# Nanobody substitutions against an Aurantimonadaceae VOC family protein

A methionine, its flexible side chain exposed on a strand near two phenylalanines, marked this site on a VOC family protein from Aurantimonadaceae. The binder was a 113-residue nanobody, numbered sequentially here rather than by an antibody scheme. All structures and changes in binding came from computation, not measurement.

Target: MAPQIEGVLETCLYVDDLMAATDFYRNVLGLKPIFSESRMAVYELGPASVLILFVKGATLEPVETPGGTIPPHDAGGAIHVAFAVAEESLPKWRARFDQFAITVASEVTWKQGGTSLYLHDPSGNLVELATPGLWPNYPRRLR

Starting nanobody: DVQLVESGGGLVQPGGSLRLSCAASESLADILHLAWYRQGPGEQRELVAVILFGFITSYADSVKGRFTISRDNAKNMVYLLMSNLRPEDTAVYYCNRSRSSPWGQGTQVTVSS

Predicted starting complex, target first:
């Protein structure tokens, strides 16, 4: 039997322009920064989880540490990430996106329950805000 | 390519302290990681300390608890604070982004009994 994974500790996105990405993730989405510099930023995503924004091309070389080497990493094309939001917050999110002139590229209401709003970040990554219901381990609260 | 200039070395007695400096030609905000290496007489360069993402630090076992790497983005400097120095810490110390990047002249630390 495999050892247990306790969760997703790091979610990494690769962006073209970190300043533009910061405007989106920090200012529009309201994520709380842990660390920010010109080539990389880190935000809180609830308990024991972080979002990391890397500038594309900035992590193409291995990083040697006394404890070992971090292999290179990068990504091309559009990456997809979904953030969980409360169902009752959707009207506020729609108003906020309108305020910041953010296009909601698509909205989906799922038969299983829940609603997804799809947006693009400044680098073309597909960002989803999803309410409970679509996934069996994230159910709507029973009434 | 960023230019890195080491300074702050010297002669010190065992048990003493020194602070090494690494001045960067470009903003440190543009550098994800930076490390200190050392090369003792007749030895190969050894990685002794690294600062990752501006705040995560890691140390070789031989210096853990005695050396502290830190960075000051406002001054564009990375430091190595060396405490409780031993004769085996005698070396030329270099700061660099990686072993494949050009090396500076380094700064000599001599711990003499």
């Amino acid at each position: 039997m495999a050892p247990q994974i306790e969760g997703v500790l790091e979610t990494c996105l690769y962006v073209d322009d970190l300043m533009a990405a910061t405007d989106f993730y920090r200012n529009v989405l309201g994520l709380k920064p842990i660390f920010s510099e010109s080539r990389m930023a880190v935000y809180e995503l609830g308990p024991a989880s972080v979002l990391i924004l890397f500038v594309k091309g900035a992590t193409l070389e291995p990083v040697e540490t006394p404890g070992g080497t971090i292999p290179p990493h990068d990504a091309g094309g559009a990456i997809h990430v979904a953030f969980a939001v409360a169902e009752e917050s959707l009207p506020k999110w729609r108003a906020r996106f309108d305020q910041f002139a953010i296009t909601v590229a698509s909205e989906v209401t799922w038969k299983q329950g829940g609603t997804s709003l799809y947006l693009h970040d400044p680098s073309g990554n597909l960002v989803e805000l999803a309410t409970p219901g679509l996934w069996p381990n994230y159910p709507r609260r029973l009434r | 390519d960023v230019q890195l200039v080491e300074s702050g070395g010297g002669l010190v007695q065992p048990g003493g302290s020194l602070r090494l400096s690494c001045a960067a030609s470009e903003s440190l905000a543009d550098i994800l990681h930076l490390a200190w290496y050392r090369q003792g007489p007749g030895e190969q360069r050894e990685l002794v300390a690294v600062i990752l993402f501006g705040f995560i630090t890691s140390y070789a076992d031989s210096v853990k608890g005695r050396f502290t790497i830190s960075r000051d983005n406002a001054k564009n400097m990375v430091y190595l604070l060396m405490s409780n120095l031993r004769p085996e810490d005698t070396a030329v110390y270099y700061c660099n982004r990686s072993r494949s990047s050009p090396w500076g002249q380094g700064t000599q630390v001599t711990v003499s009994s």

That methionine was target Met40, contacted by binder Leu32 and Phe53. Nearby, CDR1 hydrogen-bonded to the target loop containing Ser38 and Arg39, while binder Leu47, Val50 and Leu52 lay along target residues 64 to 66. Binder Arg71 and Arg99 formed salt bridges with target Glu37 and Glu64, respectively. Each trial modified the current lead, the best design up to that point, and was compared with it.

## Trial 1: Ile31Arg, Phe53Gly and Ser98Leu

Ile31Arg, Phe53Gly and Ser98Leu together were disfavored by the calculation, which yielded no reliable pose. Binder Ile31 had lacked steady contacts and Ser98 had only grazed target Glu61, but Phe53 in CDR2 had rested against target Met40 and Phe54. Losing that ring was a plausible cause, though it was not isolated.

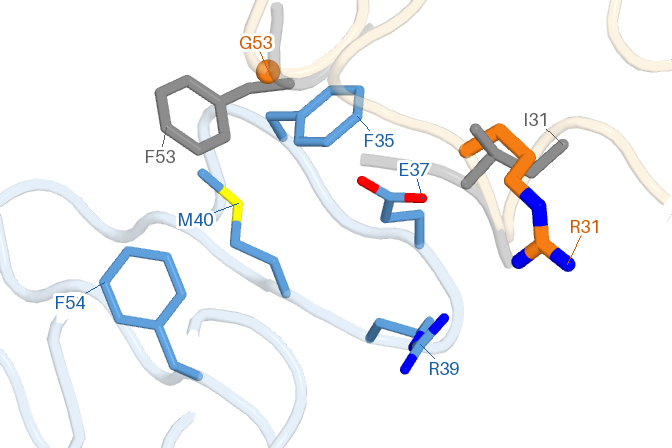
Phe53Gly and Ile31Arg laid onto the earlier pose near target Arg39, Met40 and Phe54, with old side chains gray, new ones orange and target residues blue. In every panel, a dashed line is a polar contact in that particular model; some don't hold up in repeat predictions, and the text doesn't count them.

## Trial 2: His33Phe and Gly54Trp

With His33Phe and Gly54Trp, predicted binding was weaker. Binder His33 had contacted target Val63, and Gly54 had brushed target Phe35. Either larger side chain might have fitted poorly, but the model was too uncertain to show which.

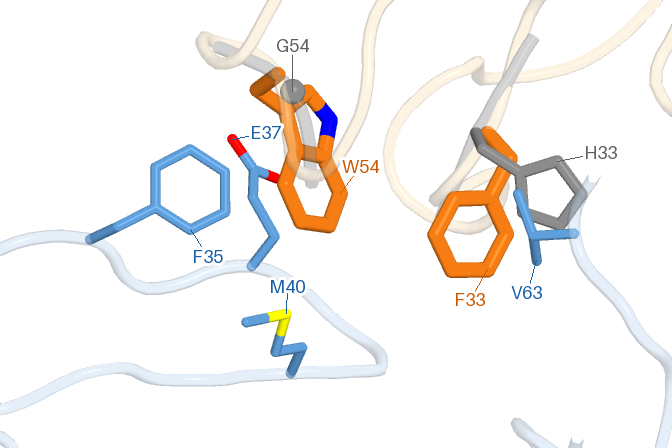
Gly54Trp and His33Phe with target Phe35, Glu37, Met40 and Val63.

## Trial 3: Phe53Ser

Phe53Ser alone was expected to reduce affinity, and the variant could not be placed confidently. A small, polar serine presumably could not cover target Met40 and Phe54 as the ring had, consistent with the glycine result.

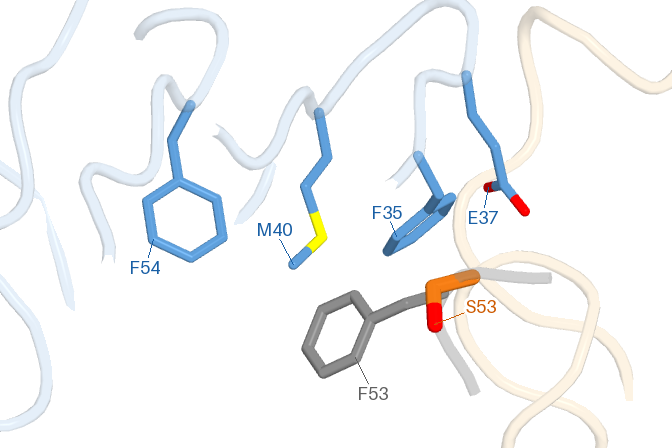
Phe53Ser with target Phe35, Met40 and Phe54.

## Trial 4: Ile31Pro

Ile31Pro left predicted binding about the same. Neither residue at this CDR1 position touched the target steadily. A backbone-to-backbone hydrogen bond between binder Ala29 and target Ser38 disappeared, apparently at little cost.

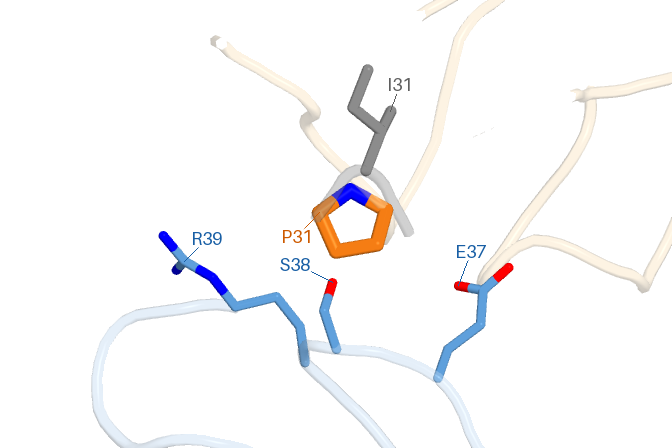
Ile31Pro beside target Glu37, Ser38 and Arg39.

## Trial 5: Leu28Ile and Leu52Ile

The predicted effect of Leu28Ile with Leu52Ile was neutral. Binder position 28 still made no steady contact, while position 52 shifted from target Thr65 to Val63, a reasonable partner for a branched hydrophobic side chain. Binder Phe53 gained contact with target Glu37, but Val50 lost target Pro66, and some CDR1 backbone bonds to target Ser38 went. Gains and losses may have balanced.

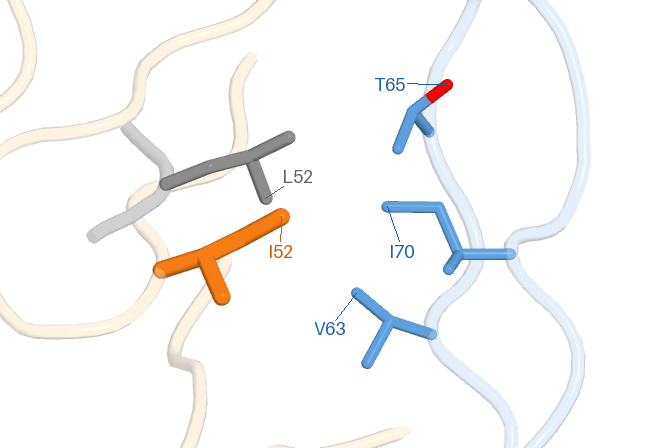
Leu52Ile with target Val63, Thr65 and Ile70.

## Trial 6: Asp30Tyr

The Asp30Tyr variant was inferior by the score and had no dependable pose. Binder Asp30 had hydrogen-bonded to target Ser38 and, through its backbone, to both Ser38 and Arg39. A bulky ring may have been hard to accommodate so close to this loop.

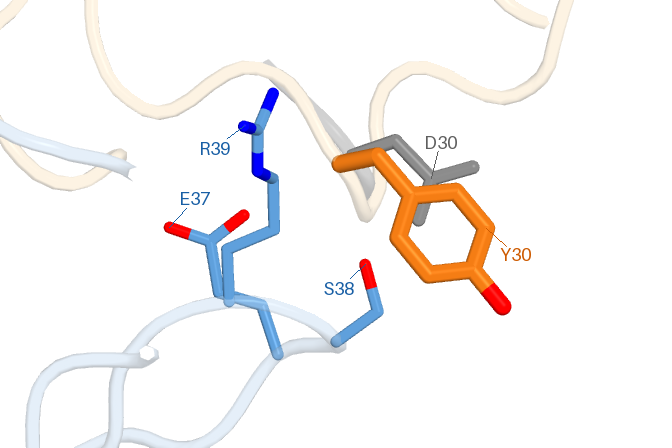
Asp30Tyr laid onto the earlier pose beside target Glu37, Ser38 and Arg39.

## Trial 7: Leu52Glu and Ser98Asp

For Leu52Glu with Ser98Asp, the predicted effect was negative, and the binder's placement became uncertain. Leu52 had leaned on target Thr65, and Ser98 had lain near target Glu61. Putting a charge into a packing contact could have been costly, as could bringing two carboxylates together.

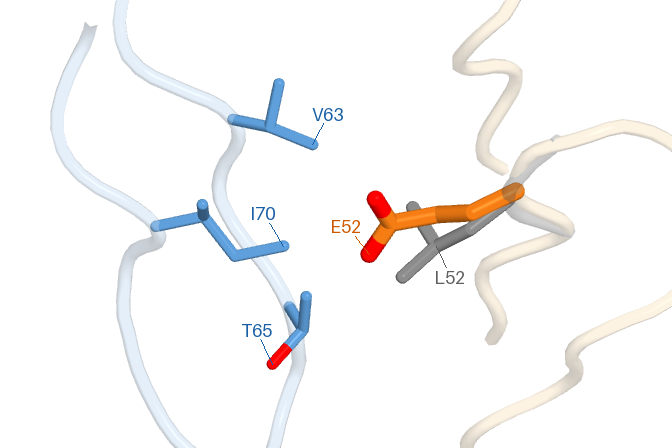
Leu52Glu laid onto the earlier pose near target Val63, Thr65 and Ile70.

## Trial 8: Asp30Gly

Asp30Gly was neither favored nor disfavored by the calculation, although its pose was doubtful. Glycine could not supply the aspartate's side-chain hydrogen bond to the target loop. Tentatively, then, tyrosine's problem had been its bulk more than the loss of the acid.

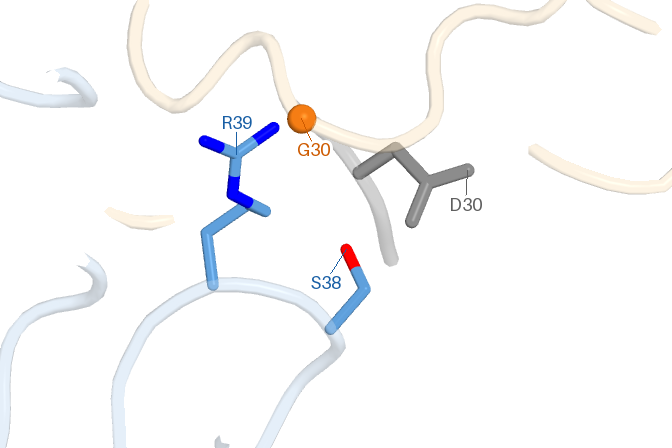
Asp30Gly beside target Ser38 and Arg39.

## Trial 9: Ile31Tyr and Leu32Asp

Predicted binding scarcely changed with Ile31Tyr and Leu32Asp. Binder Tyr31 just reached target Arg39. Where Leu32 had packed against target Arg39 and Met40, Asp32 only skimmed Arg39, Ala58 and Val63, and some CDR1 backbone bonds to target Ser38 were lost. A new salt bridge from binder Arg97 to target Glu61 may have compensated.

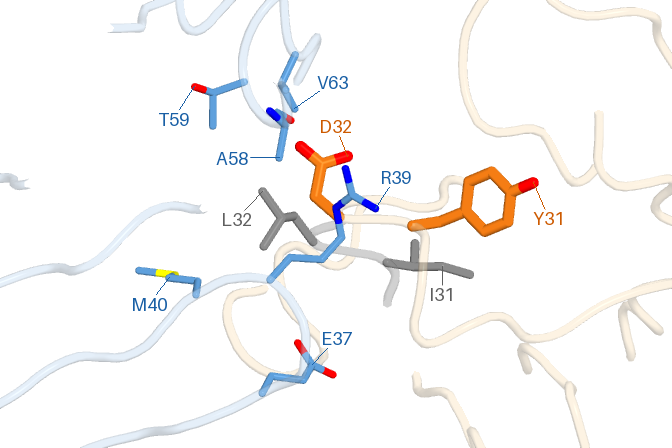
Leu32Asp and Ile31Tyr with target Arg39, Met40, Ala58 and Val63.

## Trial 10: Ile31Lys and Ser58Arg

Ile31Lys and Ser58Arg were jointly expected to reduce affinity, and no trustworthy pose emerged. Binder Ser58 had lightly touched target Thr65, Pro66 and Gly67, where arginine might have been crowded. Alternatively, a positive charge at binder position 31, also present in trial 1, might have been repelled by target Arg39.

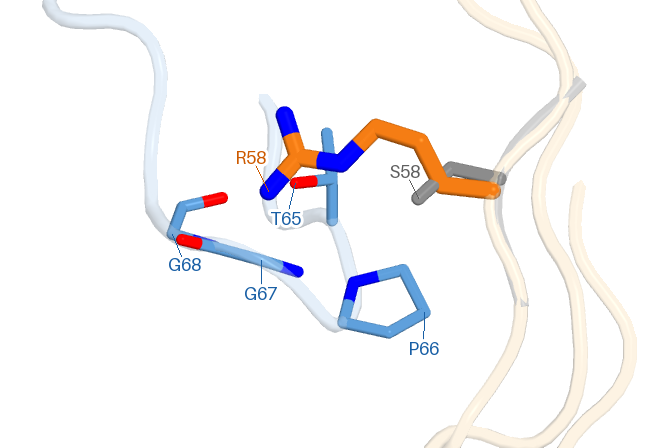
Ser58Arg laid onto the earlier pose near target Thr65, Pro66, Gly67 and Gly68.

## Trial 11: Gly54Tyr

With Gly54Tyr, predicted binding was far stronger, and the variant became the current lead. Where glycine had merely brushed target Phe35, the tyrosine packed against Phe35, Glu37, Arg39 and Met40 and hydrogen-bonded to the Arg39 backbone. This evidently outweighed losing binder Arg71's salt bridge to target Glu37 and some CDR1 backbone bonds to target Ser38.

Tyrosine seemed to fill a vacant space, offering a ring for its nonpolar parts and a hydroxyl for its polar edge. The tryptophan of trial 2 was larger and lacked that hydroxyl, though His33Phe had confounded its result.

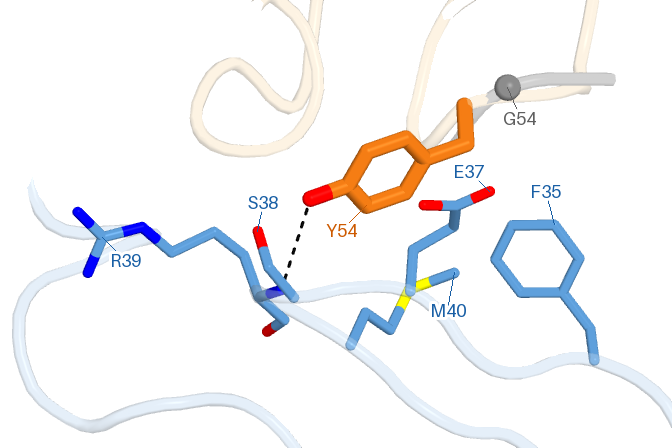
Gly54Tyr with target Phe35, Glu37, Ser38, Arg39 and Met40.

## Trial 12: Leu32Met and Phe55Val

Leu32Met with Phe55Val was favored by the calculation, and both were carried forward. Binder Met32 kept the contacts that leucine made in the current lead, with target Arg39, Met40 and Ala58, and Val55 still met target Phe35. Binder Val50 lost target Thr65, and Asn73 lost a hydrogen bond to target Glu37. The contacts did not explain the gain; a more flexible or smaller side chain perhaps fitted better near binder Tyr54.

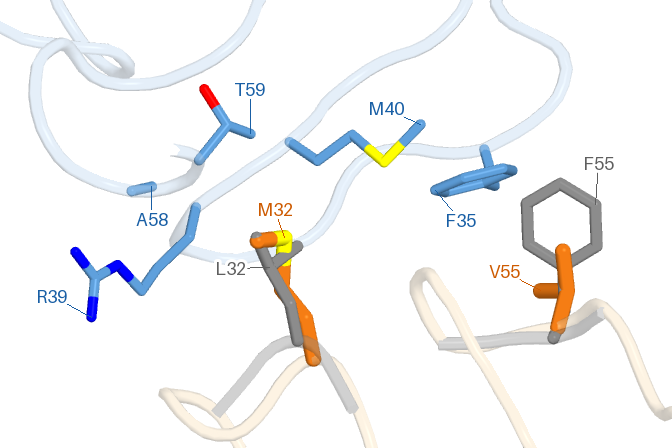
Leu32Met and Phe55Val with target Phe35, Arg39, Met40 and Ala58.

## Trial 13: His33Asn

The His33Asn variant was equivalent by the score and was not kept. Asparagine preserved the contact with target Val63, which binder Leu52 now also reached. The histidine ring therefore appeared dispensable.

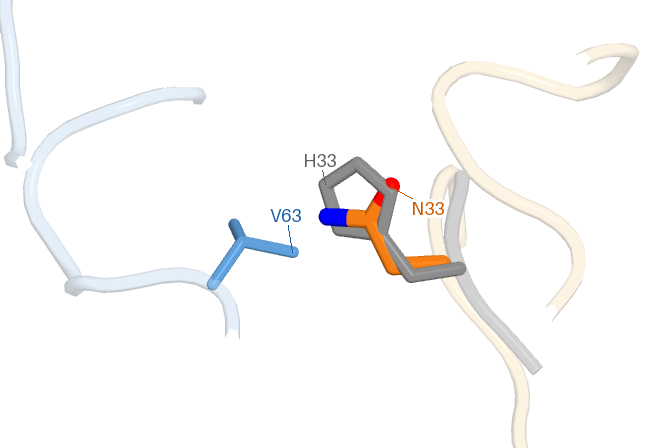
His33Asn beside target Val63.

## Trial 14: Ala29Ser

Ala29Ser was not expected to alter affinity appreciably, and the current lead stood. Both residues bonded to target Ser38 through their backbone, which probably explained why an added hydroxyl mattered little.

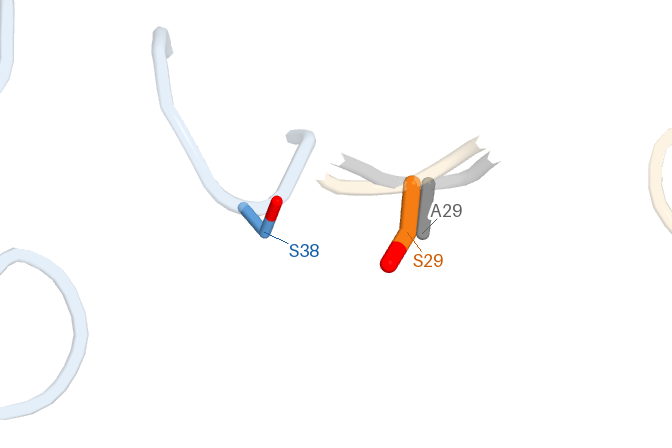
Ala29Ser beside target Ser38.

## Trial 15: Phe53Trp and Arg99Tyr

The predicted effect of Phe53Trp with Arg99Tyr was strongly negative, leaving no credible pose. In the current lead, binder Phe53 had nestled against target Met40, Phe54 and Ile70, while Arg99 in CDR3 had packed and formed a salt bridge with target Glu64. Tryptophan may have overfilled the first site, and tyrosine could not replace the charge at the second. Their shares of the loss were unresolved.

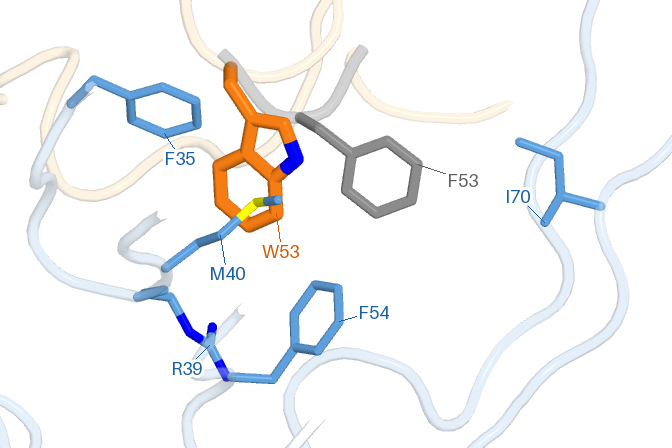
Phe53Trp laid onto the earlier pose near target Met40, Phe54 and Ile70.

## Trial 16: His33Asn, Leu52Ile and Ser98Arg

The combination of His33Asn, Leu52Ile and Ser98Arg was superior by the score and became the current lead. Binder Asn33 retained target Val63, Ile52 moved from target Thr65 to Val63, and Val50 regained Thr65. Whereas Ser98 had made no steady contact, Arg98 formed a salt bridge with target Glu61.

That charge pair was an appealing explanation, since the other two substitutions had appeared in neutral trials, and leucine or aspartate at position 98 in disfavored ones. Ser98Arg was never tested alone, however, so the credit belonged to the set.

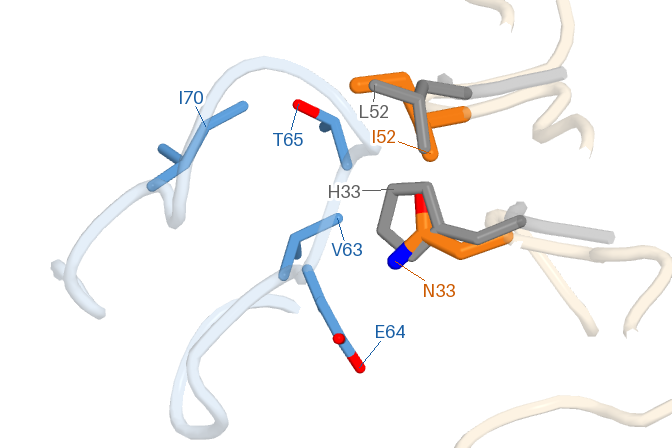
Leu52Ile and His33Asn with target Val63, Glu64, Thr65 and Ile70.

## Trial 17: Ala29Thr, Asp30Tyr and Tyr59Ile

Ala29Thr, Asp30Tyr and Tyr59Ile together made predicted binding much weaker. Binder Thr29 lost the backbone bond to target Ser38 and only grazed the loop. Tyr30 leaned on Ser38, giving up the aspartate's hydrogen bond to it and contact with target Arg39, and binder Tyr54 also lost a bond to Ser38. Position 59 still only brushed target Pro66, although binder Ala60 gained contact there. Disruption around Ser38 was the likeliest cause, echoing trial 6.

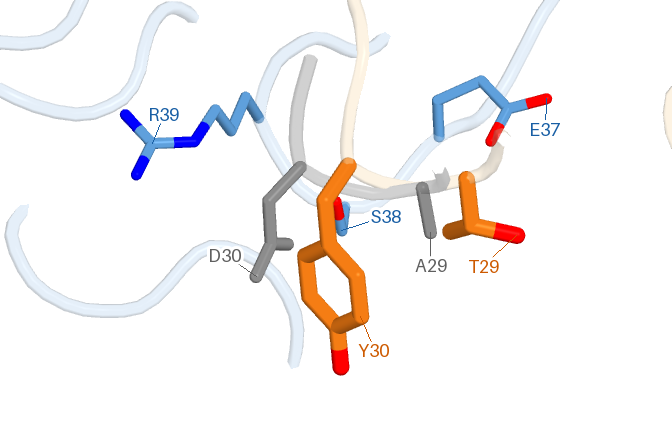
Asp30Tyr and Ala29Thr beside target Glu37, Ser38 and Arg39.

## The final design

The best design came from trial 16 and carried Leu32Met, His33Asn, Leu52Ile, Gly54Tyr, Phe55Val and Ser98Arg. Its modelled interface was confident, and its predicted binding was far stronger than that of the starting nanobody.

Final nanobody: DVQLVESGGGLVQPGGSLRLSCAASESLADIMNLAWYRQGPGEQRELVAVIIFYVITSYADSVKGRFTISRDNAKNMVYLLMSNLRPEDTAVYYCNRRRSSPWGQGTQVTVSS

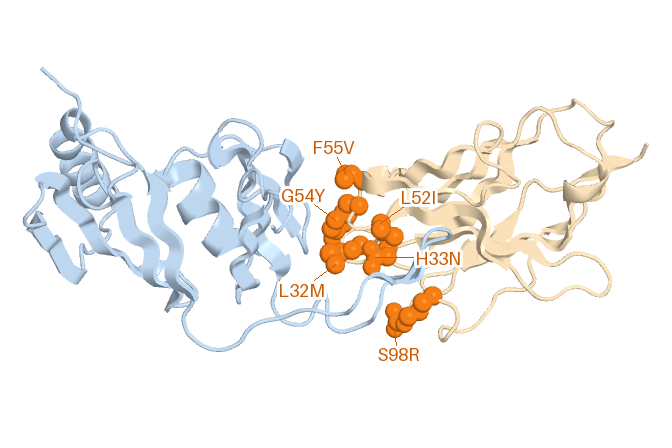
The whole final complex, with the target pale blue, the binder pale orange and side chains differing from the start as orange spheres.

## What this target wanted from a binder

The predictions favored two neighboring aromatic residues in CDR2: Phe53 against target Met40, Phe54 and Ile70, and Tyr54 spanning target Phe35 to Met40 while hydrogen-bonding to Ser38 and the Arg39 backbone. Around them, the favored design used methionine at binder position 32 and valine at 55. Binder Leu47, Val50 and Ile52 supplied aliphatic packing along target Val63 to Pro66, with a compact polar residue sufficing at 33. In CDR3, Arg98 and Arg99 complemented target Glu61 and Glu64, while small residues at binder positions 29 and 30 suited the Ser38 loop.

The predictions argued most directly against shrinking binder Phe53 or placing tyrosine at 30. Less certainly, because these came only in combinations, they disfavored tryptophan at 53 or 54, phenylalanine at 33, acids at 52 or 98, positive charges at 31 or 58, and giving up Arg99.